The starting design is a nanobody that sits with CDR1 against the helices of its target, the methylated-DNA--protein-cysteine methyltransferase from Actinomycetes, and CDR3 along the target's C-terminal tail. All structures and binding effects described here are computed, and none has been measured.

Target sequence: MNDELHERIRAVIADVPAGTVATYGDVAALSGAPSPRMVGRALAEDGHDLPWHRILRANGTPAPHLLHEQLERLRAEGVLADGEKVDLRKYRWRPDGDEPGEDEPPGLF

Starting design: QLQLVESGGGLVQAGGSMRLSCAASRNYYIASVGWHRQAPGKQRELVAKIRDGTTDYADSVKGRFTISRDNTKNTVYLQMNSLKVEDTAVYYCAARFPLSRLVYWGQGTQVTVSS

The predicted pose of the binder on its target:
Amino acid sequence: MNDELHERIRAVIADVPAGTVATYGDVAALSGAPSPRMVGRALAEDGHDLPWHRILRANGTPAPHLLHEQLERLRAEGVLADGEKVDLRKYRWRPDGDEPGEDEPPGLF
Amino acid sequence: QLQLVESGGGLVQAGGSMRLSCAASRNYYIASVGWHRQAPGKQRELVAKIRDGTTDYADSVKGRFTISRDNTKNTVYLQMNSLKVEDTAVYYCAARFPLSRLVYWGQGTQVTVSS
């Protein structure tokens, strides 16, 4: 598969650290994918070697077909759920969280 | 760690052309990018910017400089034509990525225009 978008989606997912989660929408935004559905398609086709368990729906829930396995893997990494829902405010990955940056200068964007 | 790397700078004679490149160290989509420059003893100034296909330029470079993005290579370019001695500066790229609150800067590349 020579799709640069496909490889960018995979690269973003591979970067989600243990102990954190991202939504399908987060991955779509950071990869430039046109929709979260394309992220789900990429995982279904070629996600076996990726930390797919760290990718959740927008409301913090797993994909329905993977509920138990996903939550078990997340729990092993210290990500806890309340029932079926992960608190995204607590666990959501911030791609720039460890890197010091600068406030946006006036007129930059 | 996210980093930006500029390349393509160097020495060029007045009237000449040069192309600068800015590449991210991660294969992420670049939401916004700008080129800035700082000449010795002067304040850093915006030269060109691009966001979602919209470009803008400083008056001092309009018609001579062109910013562009190759969406397939996650790389941004600054094409500089009709260079003048006054264009001599360190050129920096700045980028903002999706979901990021912060702006990232490259380390800069020297452009020296000789008469």

Numbering is sequential along each chain, and residues are the binder's unless assigned to the target. In CDR1, Arg26 and Tyr28 make polar contacts with target Asp15, Tyr28 rests on target Val12 and Leu30, and Ser32 lies against target Phe109. In CDR3, Pro98 and Leu99 cover the helix bearing target Asp26, Ala29 and Leu30, while Ser100 and the backbone of Arg101 hydrogen-bond to target Asp96. Each variant is made from, and compared with, the best design so far, called the reference.

Of the two, the reference and the Y104H variant, neither is predicted to be the better binder. Both tyrosine and histidine at this CDR3 position only graze target Asp96, which suggests that little depends on which ring is present. The starting design remains the reference.

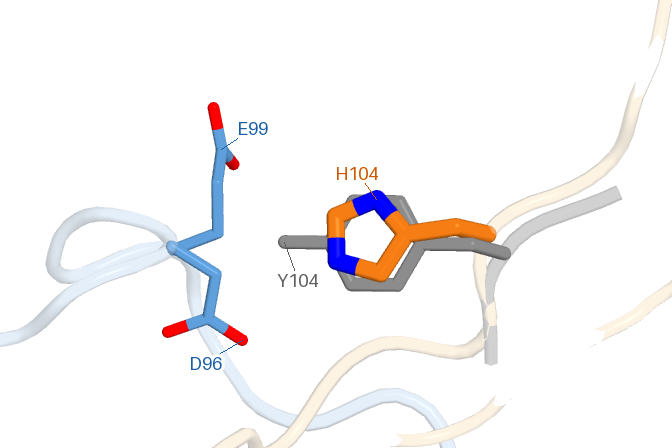
Y104H, with the old side chain in gray, the new one in orange, and target Asp96 and Glu99 in blue. Only one of the repeated predictions is pictured each time, with dashes for its possible hydrogen bonds; some don't hold up in repeat predictions, and the text doesn't count them.

The modelled interface after Y29F+S32V is plausibly less stable. In the reference, Tyr29 shares a backbone hydrogen bond with target Leu30, and Ser32 touches target Phe109. Both CDR1 replacements remove a hydroxyl, but the variant cannot be placed reliably, so contacts do not explain the loss.

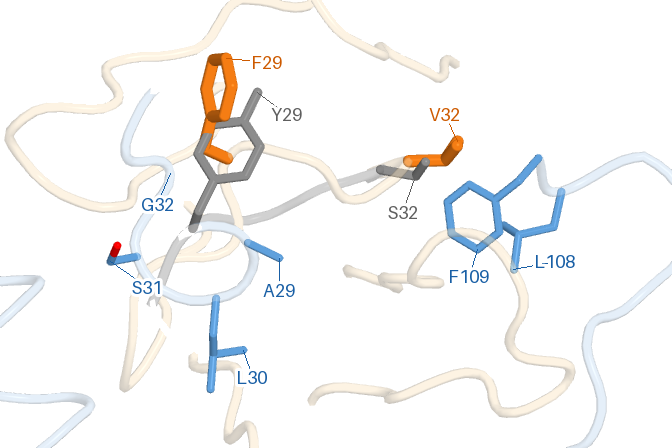
Y29F+S32V laid onto the reference pose, near target Leu30, Gly32 and Phe109.

If the binder takes on S32L+L102N, its engagement with the target is predicted to be enhanced. Leu32 offers target Phe109 more nonpolar surface than serine does. In CDR3, Asn102 exchanges leucine's contact with target Gly101 for a hydrogen bond to target Asp96. Framework Leu46 also meets target Phe109, while Arg96 leaves it. Either replacement could account for the gain, and both are carried forward.

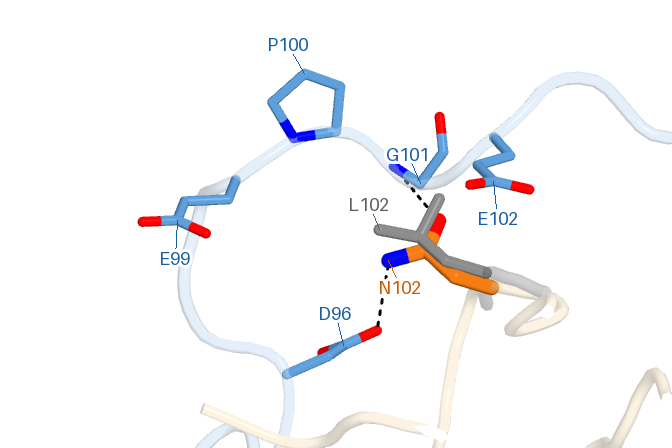
L102N beside target Asp96 and Gly101.

It would seem that V33A leaves predicted affinity where it was. This CDR1 residue is at the margin of target Phe109 as either valine or alanine, so trimming it probably removes little useful surface. The reference keeps Val33.

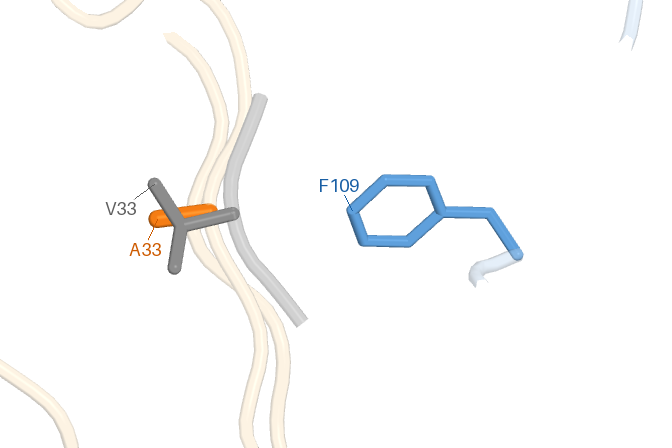
V33A near target Phe109.

Between the reference and the Y29F+S100R variant, the better predicted binder is by far the reference. Ser100 hydrogen-bonds to target Asp96, and although arginine might seem a natural partner for an aspartate, no dependable pose emerges. Its long, charged side chain may suit the site poorly, but its effect cannot be separated from that of Y29F.

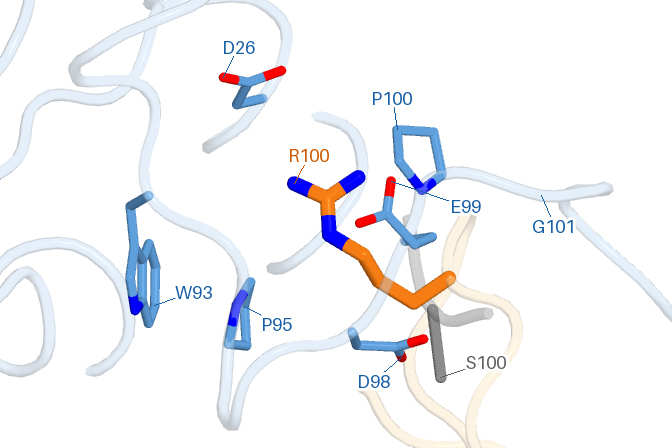
S100R among target Asp26, Trp93, Pro95 and Asp98.

After K49P+V103I, the computed interface is plausibly less stable. Lys49 in CDR2 lies against target Phe109 and hydrogen-bonds to its backbone, whereas proline has no donor and touches target Leu108. In CDR3, Val103 contacts target Leu108 and Phe109, but the larger isoleucine meets target Glu104 and Pro105. Framework His36 and Leu46 also lose contacts, so a looser hold on the end of the tail is the likely cause.

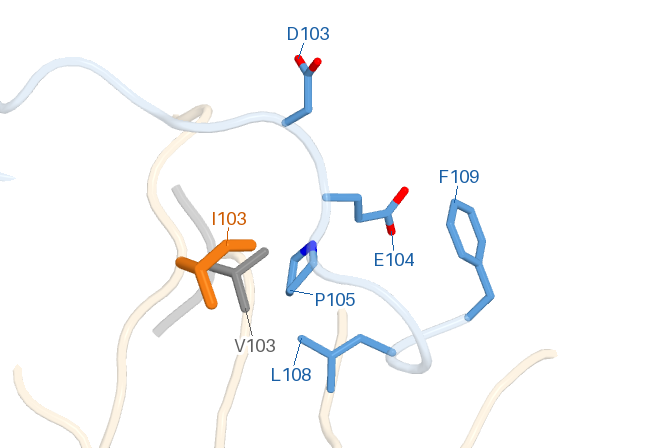
V103I with target Glu104, Pro105, Leu108 and Phe109.

Should the binder take on R101T, its engagement is expected to be impaired. Arg101 sits close to the like charge of target Arg94, so removing it might appear helpful. Yet threonine keeps no lasting contact, and the backbone hydrogen bond to target Asp96 disappears, as does the contact of Leu46 with target Phe109. Arginine may help hold CDR3 in a shape that presents its backbone to the target.

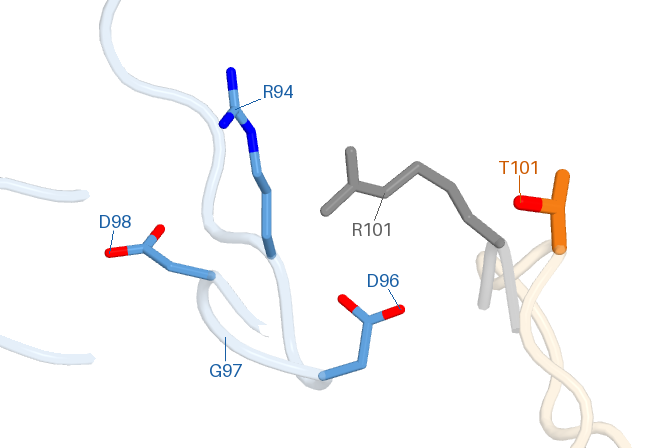
R101T near target Arg94 and Asp96.

N27G+K49S appears to leave computed affinity lower. Glycine gives up most of the contact between Asn27 in CDR1 and target Arg8, while the short Ser49 touches target Leu108 instead of bonding to target Phe109. The binder shifts, and new contacts with target Trp93, Pro95 and Asp96 apparently do not compensate. Either replacement may be responsible.

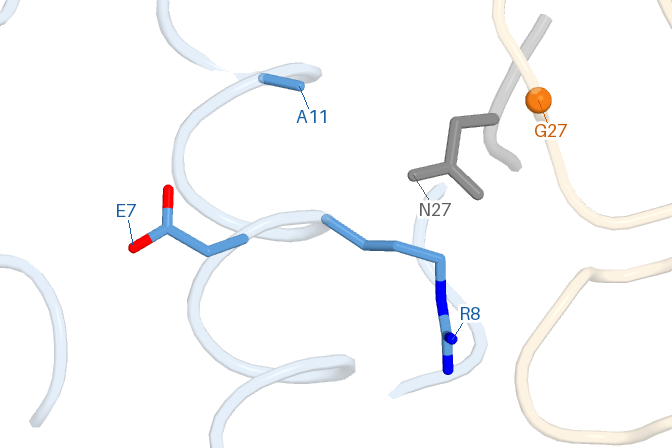
N27G beside target Glu7, Arg8 and Ala11.

Of the reference and the Y29F+L32E variant, the reference is predicted to bind better. Phe29 reproduces the contacts of tyrosine with target Leu30, Ser31 and Gly32. Glu32, however, loses leucine's contact with target Phe109, which also parts from Leu46 and loses its hydrogen bond from Lys49. A carboxylate is a poor neighbor for an aromatic face, which points to L32E without clearing Y29F.

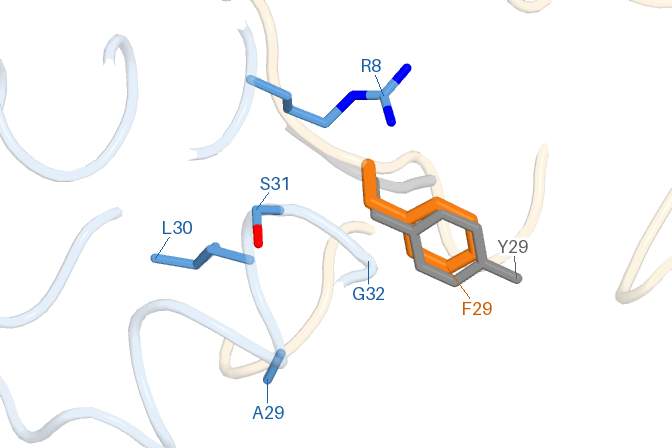
Y29F with target Arg8, Leu30, Ser31 and Gly32.

The predicted interface after G34M+L99Y is plausibly far less stable. In the reference, Gly34 in CDR1 lies at the edge of target Phe109, and Leu99 fits against target Asp26, Ala29, Leu30 and Pro95. Both replacements add bulk, so crowding is possible, although there is no trustworthy pose to confirm it.

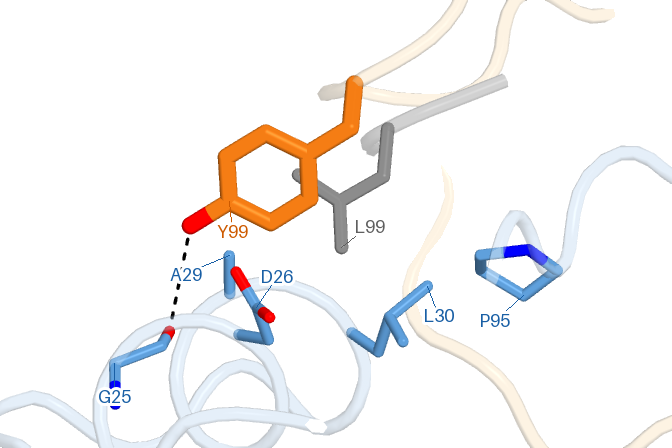
L99Y among target Asp26, Ala29, Leu30 and Pro95.

If the binder adopts S100L, its modelled engagement will likely be enhanced. Serine's hydrogen bond to target Asp96 gives way to leucine packing against target Leu30, Pro95 and Asp96, bridging helix and tail. Burying this largely nonpolar patch seems to outweigh the polar losses, which include the Asn102 hydrogen bond to target Asp96 and a salt bridge from Arg96 to target Glu104. This variant becomes the reference.

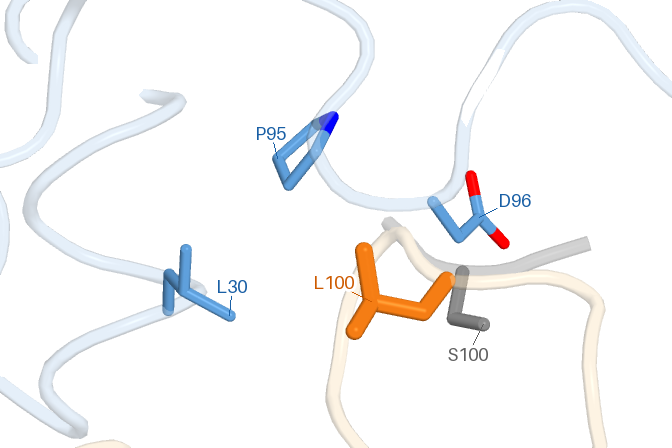
S100L with target Leu30, Pro95 and Asp96.

It would seem that P98G lowers predicted affinity. The proline ring rests on target Ala29 and Leu30, which glycine scarcely reaches, and neighboring Leu99 loses contact with target Asp26. Glycine probably costs both packing surface and the stiffness that proline lends CDR3.

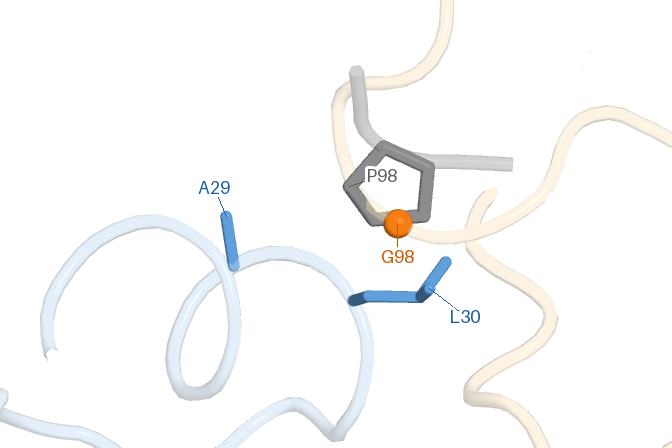
P98G beside target Ala29 and Leu30.

Set against the Y29Q+L100I variant, the reference is the better computed binder. Gln29 retains the contacts of tyrosine, but Ile100 keeps only target Pro95 and Asp96 and no longer reaches target Leu30. The backbones of Arg101 and Asn102 also lose their hydrogen bonds to target Asp96. Branching nearer the backbone may disturb the loop, though the glutamine could contribute as well.

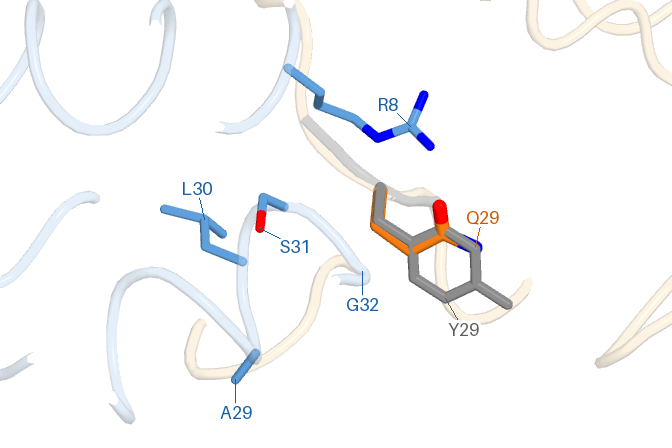
Y29Q with target Arg8, Leu30, Ser31 and Gly32.

With L99F+Y104N, the modelled interface is plausibly much less stable. Phe99 stays on target Asp26 and Ala29, adding contact with target Pro100 and a backbone hydrogen bond to target Gly101. Meanwhile, Asn104 lacks even tyrosine's marginal contact, Pro98 leaves target Leu30, and Arg96 leaves target Phe109. The larger ring may rearrange the fit of CDR3 and the tail, but the contacts do not explain so large a loss.

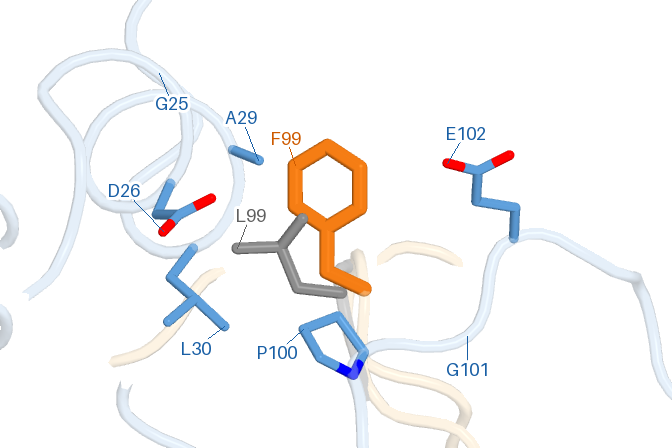
L99F among target Asp26, Ala29, Pro100 and Gly101.

If the binder takes on L32V+V33A, its engagement is expected to be enhanced. Val32 still lies against target Phe109, Ala33 remains peripheral, and Pro98 loses contact with target Leu30, so the contacts give no clear reason. Smaller neighbors may simply fit together better. V33A alone is neutral in an earlier background, and Val32 also occurs in the unfavorable Y29F+S32V pair, so the result of a pair need not describe each member. Both replacements enter the reference.

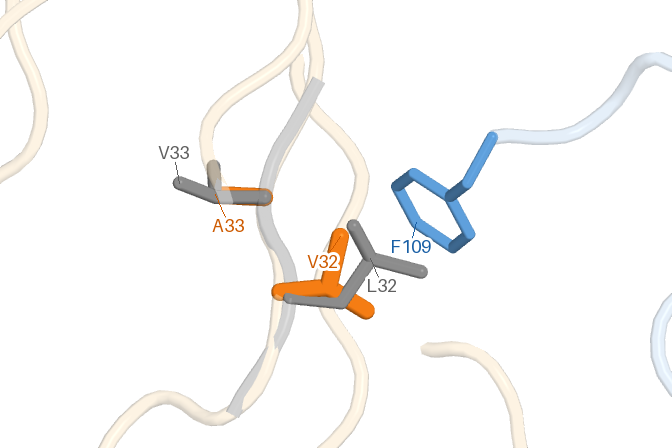
L32V+V33A beside target Phe109.

A95M seems to leave computed affinity where it was. At the base of CDR3, methionine only skims target Phe109, as alanine does, so its extra length apparently adds no useful packing. The reference retains Ala95.

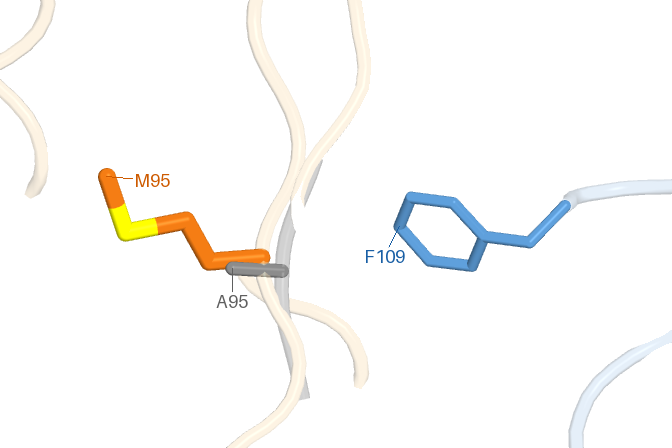
A95M near target Phe109.

Of the two, the reference and the A95V variant, the better predicted binder is the reference. Contact with target Phe109 stays marginal, and Arg96 even gains a salt bridge to target Glu104, so the contacts leave the decline unexplained. Since the larger methionine is tolerated, valine's branching next to the backbone is a likelier cause than its size.

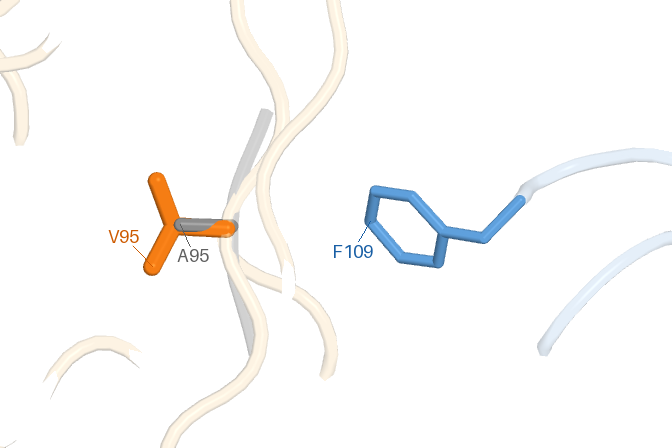
A95V near target Phe109.

The computed interface after V32A is plausibly as stable as before. Alanine still touches target Phe109, and Pro98 regains target Leu30. A small nonpolar side chain appears sufficient here, but with no clear advantage the reference keeps Val32.

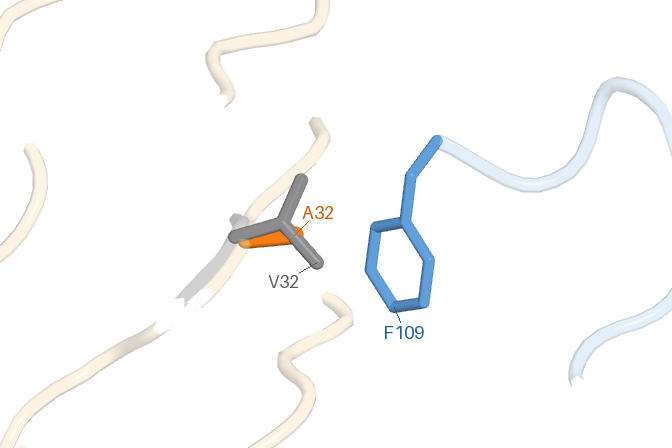
V32A beside target Phe109.

If the binder acquires K49F+L99K, its engagement is predicted to be severely impaired. Phe49 cannot supply lysine's hydrogen bond to target Phe109 and meets target Leu108 instead. Lys99 leaves target Asp26 and forms a salt bridge with target Asp103. The pose shifts, and Leu100 and Arg101 lose their contacts with target Asp96. The new interactions seem a poor exchange for the old, though neither replacement is tested alone.

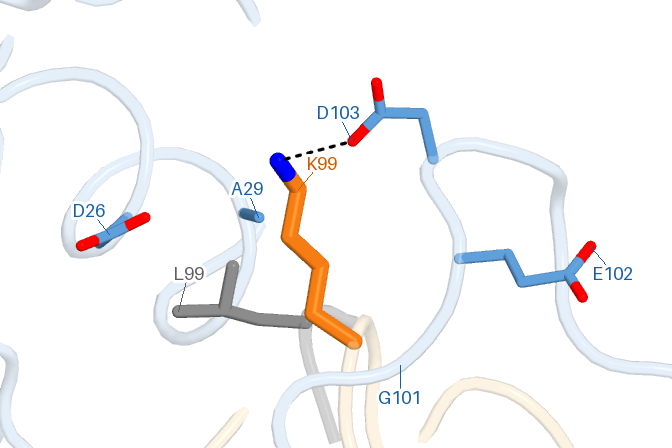
L99K with target Asp26, Ala29, Gly101 and Asp103.

The best design overall is the reference established by L32V+V33A. It differs from the start by S32V+V33A+S100L+L102N, has a confidently modelled interface, and is predicted to bind far better.

Final design: QLQLVESGGGLVQAGGSMRLSCAASRNYYIAVAGWHRQAPGKQRELVAKIRDGTTDYADSVKGRFTISRDNTKNTVYLQMNSLKVEDTAVYYCAARFPLLRNVYWGQGTQVTVSS

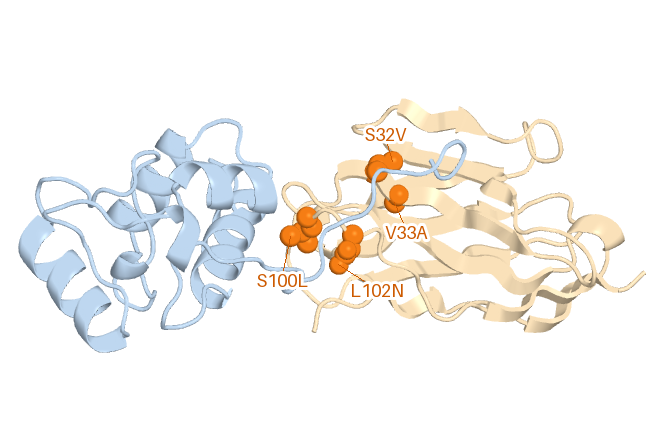
The final complex, with the target in pale blue, the binder in pale orange, and side chains that differ from the start as orange spheres.

The predictions favor a binder that holds the target's helices and tail together. On the helices, the favored design keeps Arg26 and Tyr28 on target Asp15, Asn27 on target Arg8, and the Tyr29 backbone paired with target Leu30, although none of these positions is varied alone. CDR3 does best with a rigid proline at 98, leucine at 99, and a leucine at 100 that spans target Leu30 and Pro95. Arg101 and Asn102 then present their backbones to target Asp96.

At the end of the tail, target Leu108 and Phe109 are enclosed by the binder's His36, Leu46, Lys49 and Val103. Here the predictions favor a small nonpolar residue at 32, valine or alanine, and a lysine at 49 that can reach the target's terminal backbone. They disfavor glycine at 98, threonine at 101 and valine at 95. On the less certain evidence of paired replacements, they also argue against replacing Tyr29 or Lys49, placing a charge at 32, 99 or 100, and adding bulk at 34 or an aromatic ring at 99.